# Fitting a minibinder to a tetratricopeptide repeat protein

The surface our binder covers is a run of helices and short loops, with aromatic side chains in the middle and charged ones around them. It belongs to a tetratricopeptide repeat protein from Actinomycetes, of which the sequence below may be one domain.

Target: MEDPTELPLFERALELYRAAGDNRGEAEALFWIGCLHQYIRRDNETALPYLEQSNRLAAETGDKATQSEALRHLGIASHSAGRLDAARDQLEESSRLRRETGNYPGLASNMVGLAYIAAAQNRRPDAIATLDEAQAIAQAHEAHAILHHINQARTAIVRP

Starting binder, 63 residues: MTKKERKAAKKAAIKFLKKYWKNFPPDDLEGIVEFVKNFLKNFDDDDFDDDFTKEELKELAEE

The predicted pose of the binder on its target:
């Protein structure tokens, strides 16, 4: 599969941010490079160092929005690898940050992920409680697109 | 780093999302689009008026 034309652009941005000492921009560029590897190359293992460094730099600069994205995507990679405790911890911290930054669609989607993790850990009552809360959040903040995914998860978890 | 270079970095992210959104898990896109929209609030909207609009991002989130 050919490399996306955006990869050189992200790499150039990373280079420039580093040269300028712009740690917030650096964390953003690292996040996008990580996403590219994760979803276009379908290579979570290559994505991990980028996402991990993005998380650390975003935390150091107080960039909660970028940090929540890095943690979310680390959580997806951990979940895919079967590292359920790490995935849960990463998604929970991403959720705290998404609540603080007002990213309620993203918060609700994290909670769908947490519900799937809880179900995989044989904690169905926790999974259902999490989906109930996600539904309330989505409705309260008019994040209607995620309601479909919440309903899909509820069906999968209640009636496997 | 120049204002033009910062603008190009932001545009690369938006171009990437427009081109590859179907490669993202559908529920992941909701959070990422909000991230990009909220991120753009911290910069002048005029920097992006010619190429992308907040409405294009909203439409992407609804897919």
């Amino acid at each position: 599969m050919e490399d996306p034309t955006e990869l050189p652009l992200f790499e150039r941005a990373l280079e420039l941010y580093r040269a300028a000492g712009d740690n917030r921009g650096e964390a953003e560029a690292l996040f996008w490079i990580g996403c590219l590897h994760q979803y276009i190359r379908r290579d979570n293992e290559t994505a991990l160092p980028y996402l991990e460094q993005s998380n650390r730099l975003a935390a150091e600069t107080g960039d909660k929005a970028t940090q929540s994205e890095a943690l979310r995507h680390l959580g997806i990679a951990s979940h895919s690898a079967g590292r359920l405790d790490a995935a849960r911890d990463q998604l929970e911290e991403s959720s705290r940050l998404r609540r603080e930054t007002g990213n309620y669609p993203g918060l609700a989607s994290n909670m769908v992920g947490l519900a799937y993790i809880a179900a995989a850990q044989n904690r169905r009552p926790d999974a259902i409680a999490t989906l109930d809360e996600a539904q309330a959040i989505a409705q309260a903040h008019e994040a209607h697109a995620i309601l479909h995914h919440i309903n899909q998860a509820r069906t999968a978890i209640v009636r496997p | 780093m120049t204002k033009k270079e910062r603008k190009a970095a932001k545009k690369a992210a938006i171009k990437f999302l427009k081109k590859y959104w179907k490669n993202f898990p559908p529920d992941d896109l909701e959070g990422i689009v909000e991230f990009v929209k909220n991120f753009l609030k911290n910069f002048d909207d005029d920097d992006f008026d010619d190429d992308f609009t907040k409405e294009e991002l909203k439409e992407l989130a609804e897919e």

Every structure and binding effect here is predicted by computer, and none is measured in a laboratory. Each mutant is built on, and compared with, the best binder so far, our working design. Mutations are always in the binder.

## 1. E34K, F35R, F39L

In helix 2, Glu34 rests on target Asn103 and Pro105, Phe35 on target Phe31, Trp32, Ala65, Thr66 and Glu69, and Phe39 grazes target Glu28. Do these mutations affect binding at all?

Yes, they are predicted to weaken it greatly. Lys34 barely reaches the target, and Arg35 loses target Ala65 and Thr66. A flexible, charged chain probably fills this site less well than a ring.

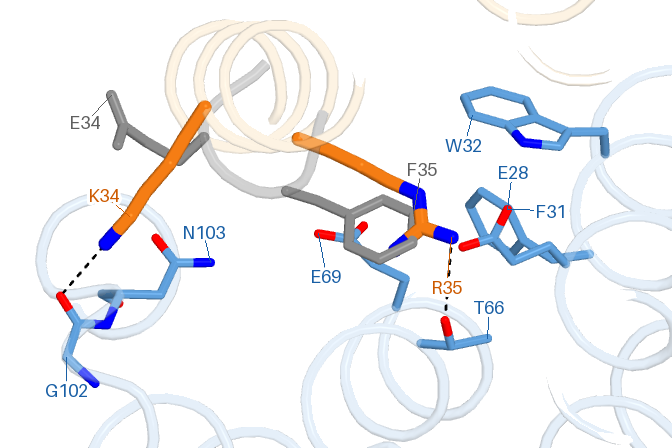
F35R and E34K near target Phe31, Trp32, Glu69 and Asn103, with old side chains gray, new ones orange and target residues blue. In every panel, a dashed line is a polar contact in that particular model; only those that persist from model to model count as bonds in the text.

## 2. P25L, D28E, A61I

Loop residue Pro25 lies on target Tyr39, Asp28 bonds to target Tyr39, Arg72 and His73, and Ala61 brushes target Ala145. Beneficial, detrimental or neutral?

Detrimental, says the prediction, and the pose changes. Leu25 leaves target Tyr39, while the binder's longer Glu28 approaches target Glu69, where like charges may repel.

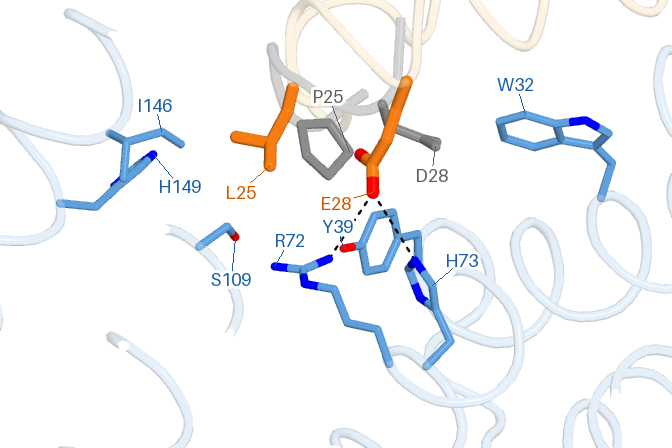
D28E and P25L near target Tyr39, Arg72 and His73, with the old binder laid onto the new pose.

## 3. K10E, K15N, F35Y

In helix 1, Lys10 forms a salt bridge with target Glu28 and Lys15 touches target Glu6; Phe35 sits beside target Trp32. Would you estimate that binding strengthens, weakens or holds?

It holds, by this estimate. Tyr35 keeps the ring's contacts and hydrogen-bonds to target Thr66, perhaps offsetting Glu10, which now faces a like charge.

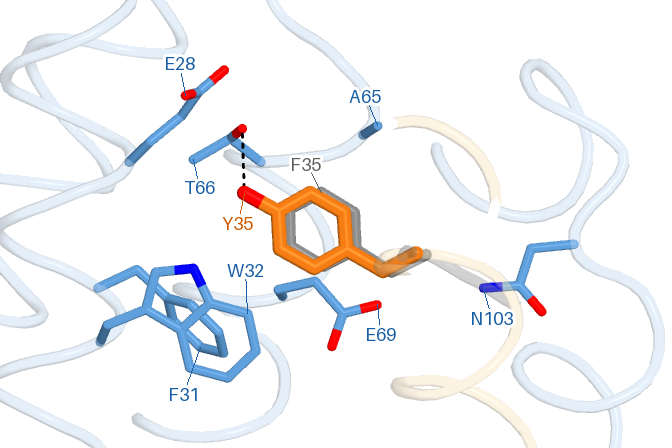
F35Y among target Phe31, Trp32, Ala65, Thr66 and Glu69.

## 4. R6Y, Y20F, E34D

Arg6 pairs with target Asp22, Tyr20 covers target Pro4 and Ile40, and Glu34 meets target Asn103 and Pro105. Suppose I call this mutant a better binder: do you agree?

You should disagree; it is predicted to bind far worse. No reliable pose emerges, so contacts cannot tell us why.

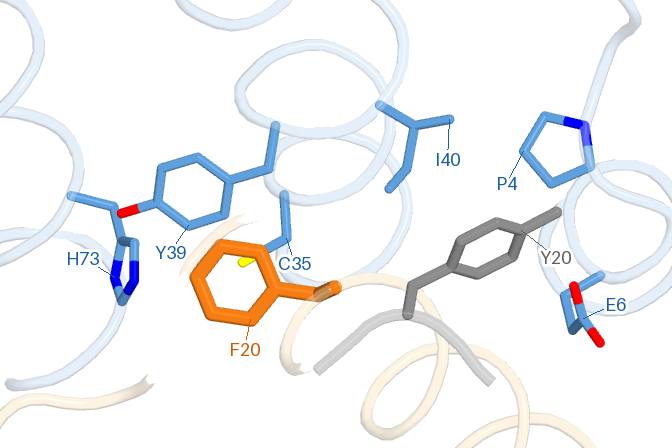
Y20F near target Pro4, Glu6 and Ile40, with the mutant laid onto the earlier design's pose.

## 5. A13Y, K15R, G31L

The binder's Ala13 touches target Trp32, Lys15 touches target Glu6, and Gly31's backbone hydrogen-bonds to target Asn103. Is this mutant affinity-enhancing, affinity-reducing or neutral?

Strongly affinity-reducing, as modelled. The binder shifts, putting Tyr13 on target Leu9 and Phe10, and Leu31 on target Trp32. Glycine lets a helix approach closely, which leucine may prevent.

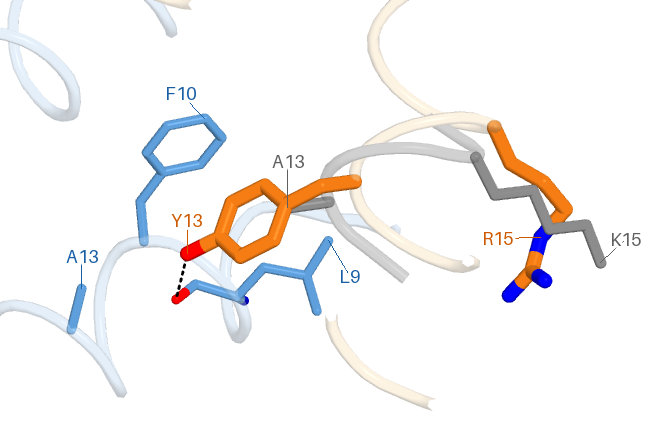
A13Y and K15R near target Leu9, Phe10 and Ala13, with the old binder laid onto the new pose.

## 6. K15N, K19T, F35L

Lys15 touches target Glu6, Lys19 hydrogen-bonds to target Thr5, and Phe35 leans on target Phe31 and Trp32. Are we likely to gain or lose affinity?

To lose a great deal, the prediction says. Thr19 drops the hydrogen bond, and Leu35 misses both target rings. Being hydrophobic is apparently not enough at position 35.

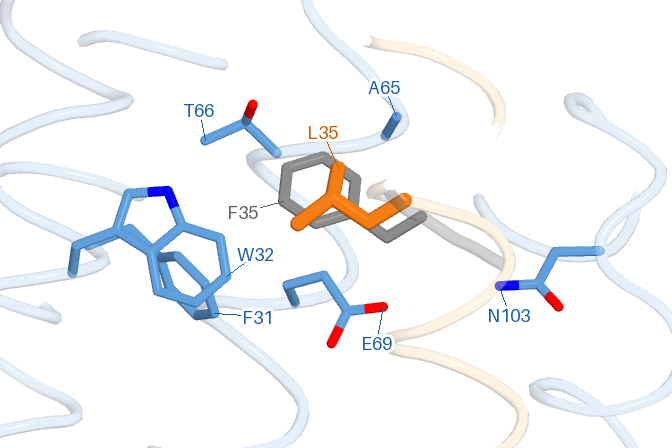
F35L beside target Phe31, Trp32, Ala65 and Glu69.

## 7. A12P, L17F, K19R

Along helix 1, Ala12 contacts target Leu9 and Phe10, Leu17 target Trp32, and Lys19 target Thr5. Does anything happen to binding?

Not really; the predicted effect is neutral. All those contacts survive, and Arg19 adds a salt bridge to target Glu6. Proline's usual cost in a helix might cancel that gain.

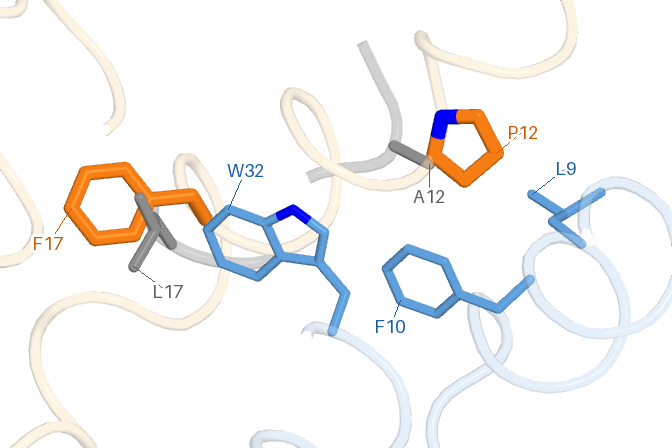
A12P and L17F beside target Leu9, Phe10 and Trp32.

## 8. K19P, E34L, F35M

Lys19 bonds to target Thr5, Glu34 lies against target Asn103 and Pro105, and Phe35 against target Phe31 and Trp32. Which fits: beneficial, detrimental or neutral?

Severely detrimental in the prediction, with no trustworthy pose to inspect. Another helical proline and the missing ring are both suspects.

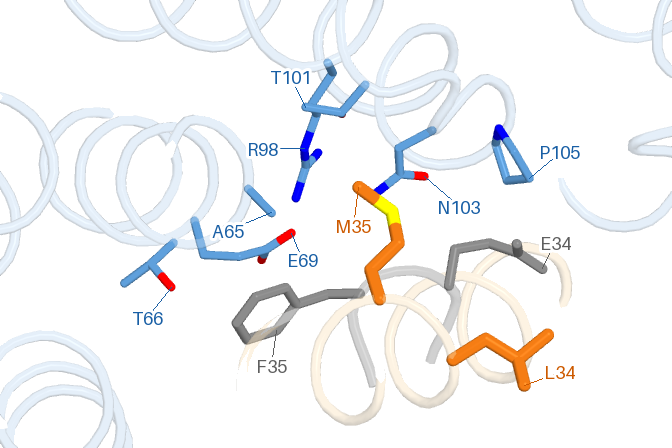
F35M and E34L near target Ala65, Glu69 and Asn103, with the mutant laid onto the earlier design's pose.

## 9. A13Y, F35Y, F39L

The binder's Ala13 and Phe35 both touch target Trp32, while Phe39 hardly reaches target Glu28. What is your estimate: stronger, weaker or unchanged binding?

Stronger, by this estimate, and this becomes the working design. Tyr13 spreads across target Phe10, Glu28, Ala29 and Trp32, hydrogen-bonding to the Ala29 backbone. Tyr35 bonds to target Thr66, and Leu39 settles onto target Glu28. Tyr13 plausibly fills space alanine leaves empty, though each mutation has appeared before without a gain, so the combination may matter.

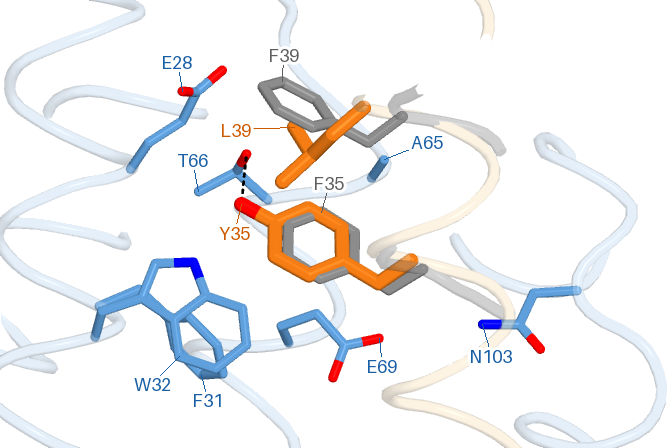
F35Y and F39L near target Glu28, Phe31, Trp32 and Thr66.

## 10. K15R, D44T, D47E

Lys15 now only skims target Glu6, and Asp44 and Asp47 make no lasting contact. Would you agree that this mutant binds better?

The prediction disagrees: it is about equal. Arg15 gains a salt bridge to target Glu6, but such pairs at an interface's edge probably add little.

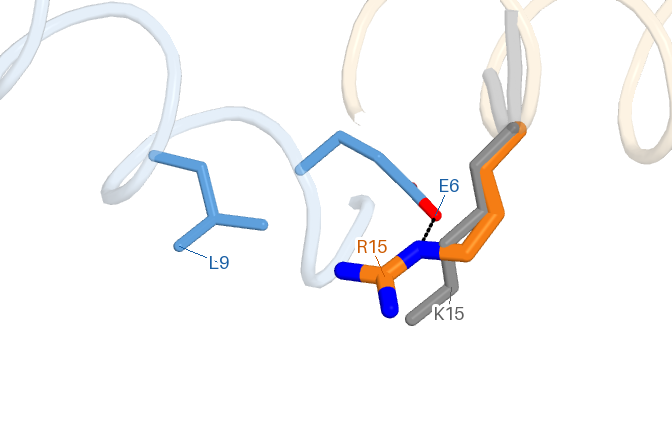
K15R beside target Glu6 and Leu9.

## 11. M1F, R6E, A61V

The binder's Met1 covers target Leu16 and Tyr17, Arg6 pairs with target Asp22, and Ala61 grazes target Ala145. Does this mutant enhance affinity, reduce it or neither?

It sharply reduces predicted affinity. Phe1 and Val61 keep similar contacts, and the binder's Glu6 hydrogen-bonds to target Tyr17 but sits near target Asp22. Trading attraction for repulsion is the likeliest cause.

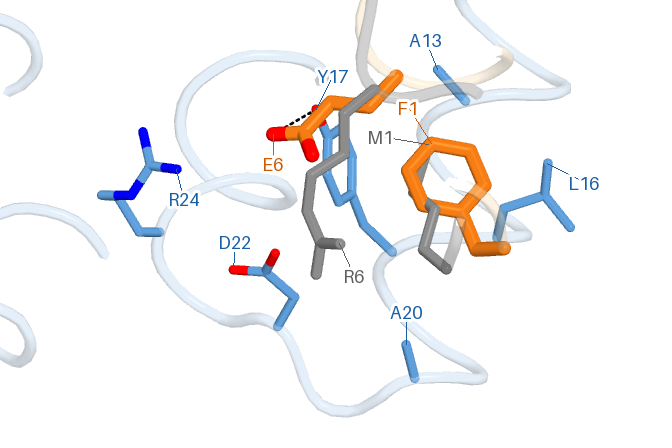
M1F and R6E near target Leu16, Tyr17 and Asp22.

## 12. M1F, E34Q, L39A

Met1 lies on target Leu16 and Tyr17, Glu34 on target Asn103 and Pro105, and Leu39 on target Glu28. Should we expect a gain or a loss?

A loss of affinity is expected. Phe1 adds target Ala20, but Gln34 loses target Pro105 and Ala39 loses contact altogether. The thinner packing of helix 2 may be responsible.

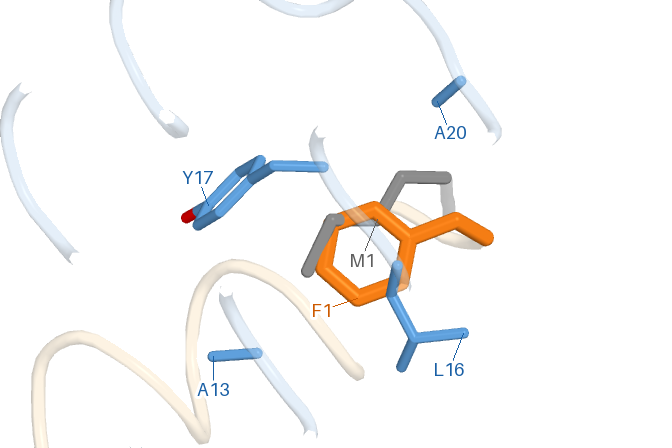
M1F beside target Leu16, Tyr17 and Ala20.

## 13. A12I, Y13A, N23I

Ala12 meets target Leu9 and Phe10, Tyr13 spans target Phe10, Glu28, Ala29 and Trp32, and Asn23 touches target Ile40. Does binding change at all?

Yes, it is predicted to weaken. Both isoleucines gain contacts, but the binder's Ala13 gives up target Glu28 and Ala29, hydrogen bond included. This supports Tyr13's value without isolating it.

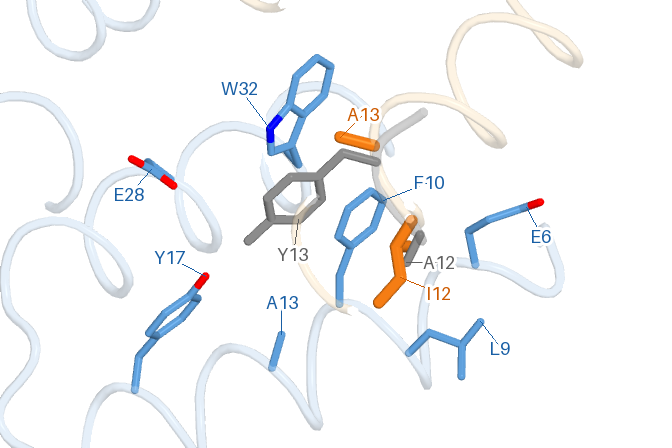
Y13A and A12I near target Leu9, Phe10, Glu28 and Trp32.

## 14. P25I, P26R, D27E

At the turn into helix 2, Pro25 contacts target Tyr39, Pro26 brushes target His149, and Asp27 engages target Arg72, Ser109 and His149. Is this beneficial, detrimental or neutral?

Detrimental, as computed. Glu27 gains target Ile146 but loses the salt bridge to target Arg72, and Asp28 releases target His73. Removing both prolines may loosen the turn.

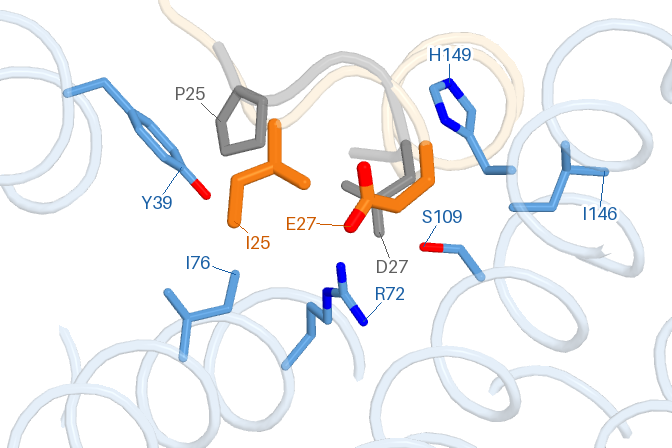
D27E and P25I near target Tyr39, Arg72, Ser109 and His149.

## 15. L40M, F48L, E63Q

Leu40, Phe48 and the terminal Glu63 have no persistent target contact. Will binding strengthen, weaken or be preserved?

Preserved, by this estimate. Only Gln63 even grazes the target, at Ala145, so these positions probably contribute little directly.

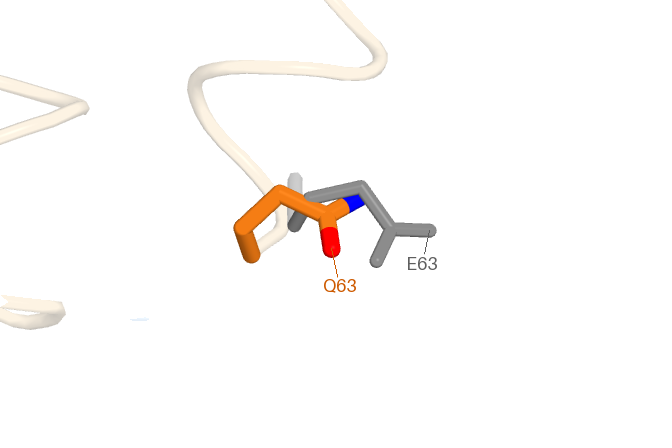
E63Q, with no target residue close enough to be drawn.

## 16. D27E, N38Y, F48R

Asp27 engages target Arg72, Ser109 and His149, Asn38 barely meets target Ala65, and Phe48 is off the interface. Do you accept the claim that this mutant binds better?

You should, on the prediction, and it becomes the working design. Tyr38 rests on target Asp63 and Ala65 and hydrogen-bonds to target Arg24 and Asp63. Glu27 again loses target Arg72, Asp28 trades its hydrogen bonds to target Tyr39 and His73 for one to Ser109, and Arg48 makes no steady contact. Tyr38, reaching a polar patch with its hydroxyl, is the likeliest source of the gain.

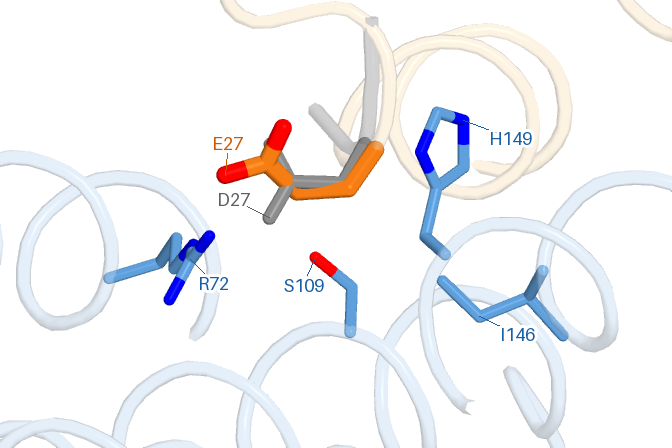
D27E near target Arg72, Ser109, Ile146 and His149.

## 17. R6K, Y20H, G31L

Arg6 engages target Tyr17 and Asp22, Tyr20 covers target Pro4 and Ile40, and Gly31 bonds to target Asn103. Would you class this as affinity-enhancing, affinity-reducing or neutral?

Heavily affinity-reducing, in the model. Lys6 keeps the salt bridge, and His20 exchanges target Pro4 for a hydrogen bond to target Glu6. Leu31 presses on target Pro105 and Gly106 and loses the backbone bond, suggesting crowding.

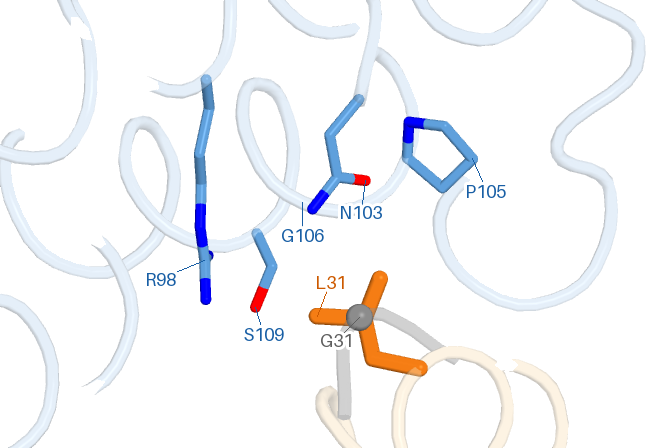
G31L beside target Asn103, Pro105 and Gly106.

## 18. R6K, N23L, G31L

Arg6 pairs with target Asp22, Asn23 touches target Tyr39 and Ile40, and Gly31 sits against target Asn103. Is affinity likely to rise or fall?

It is predicted to fall steeply. Lys6 barely reaches target Asp22, Leu23 loses target Tyr39, and Leu31 again meets target Pro105 and Gly106. G31L is common to three large losses, making it the chief suspect, though it never appears alone.

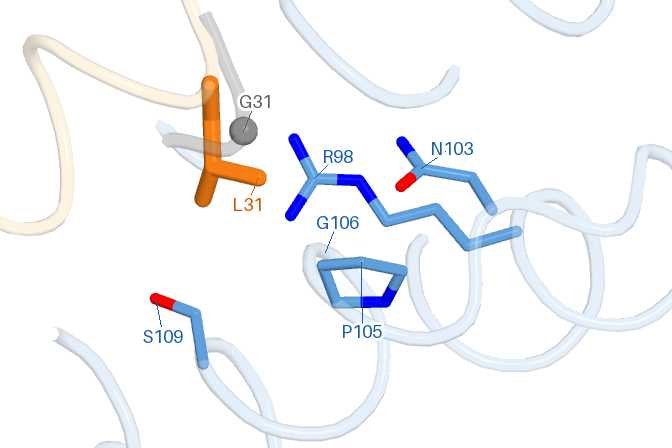
G31L near target Asn103, Pro105, Gly106 and Ser109.

## 19. A12D, E27Q, E30D

Ala12 rests on target Leu9 and Phe10, Glu27 on target Ser109 and His149, and Glu30 reaches target Pro105, Ala145 and the Ile146 backbone. Do these mutations affect binding?

Yes, they weaken it in the prediction. Gln27 keeps its contacts, but Asp12 loses target Phe10 and Asp30 retains only target Pro105. Aspartate seems too polar for the first site and too short for the second.

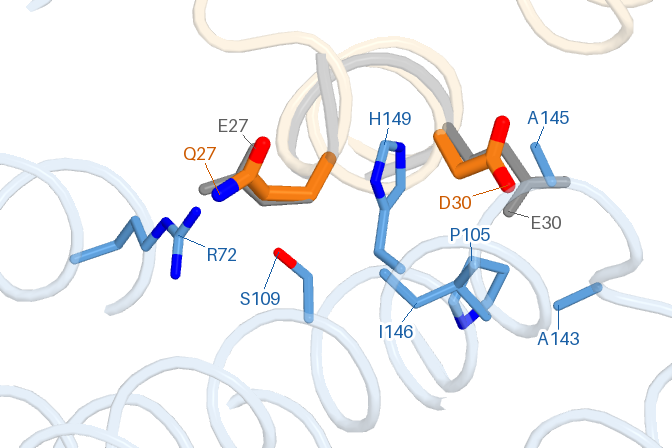
E30D and E27Q near target Pro105, Ser109, Ile146 and His149.

## What this target wants

The best design is mutant 16, carrying A13Y, D27E, F35Y, N38Y, F39L and F48R. It has a confidently modelled interface and is predicted to bind better than the start.

Final binder: MTKKERKAAKKAYIKFLKKYWKNFPPEDLEGIVEYVKYLLKNFDDDDRDDDFTKEELKELAEE

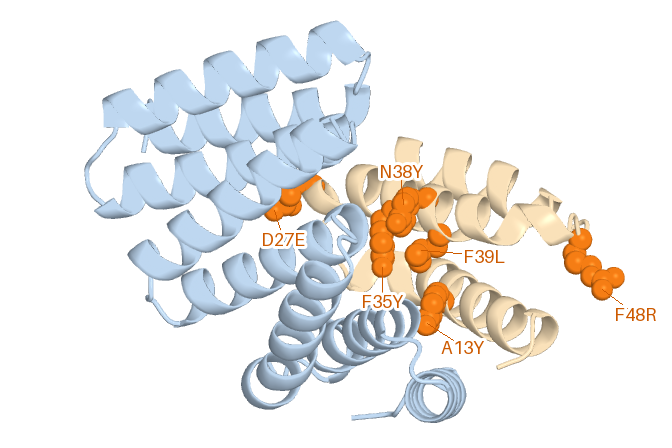
The final complex, with the target pale blue, the binder pale orange and side chains that differ from the start as orange spheres.

The predictions favor surrounding target Trp32 with hydrophobic binder residues: Tyr13, Phe16, Ile32, Tyr35, Val36 and Leu39, although positions 16, 32 and 36 are never varied. Position 35 appears to need an aromatic ring, and tyrosines at 13 and 38 offer both packing and hydrogen bonds.

Around this core, they favor keeping Arg6 opposite target Asp22, Asp28 opposite target Arg72, Tyr20 and Pro25 for packing, the long glutamates at 30 and 34, and glycine at 31. Because mutations always come in threes, each assignment is an inference. The changes the predictions most discourage are bulk at 31, acidic side chains at 6 or 12, and losing the ring at 35.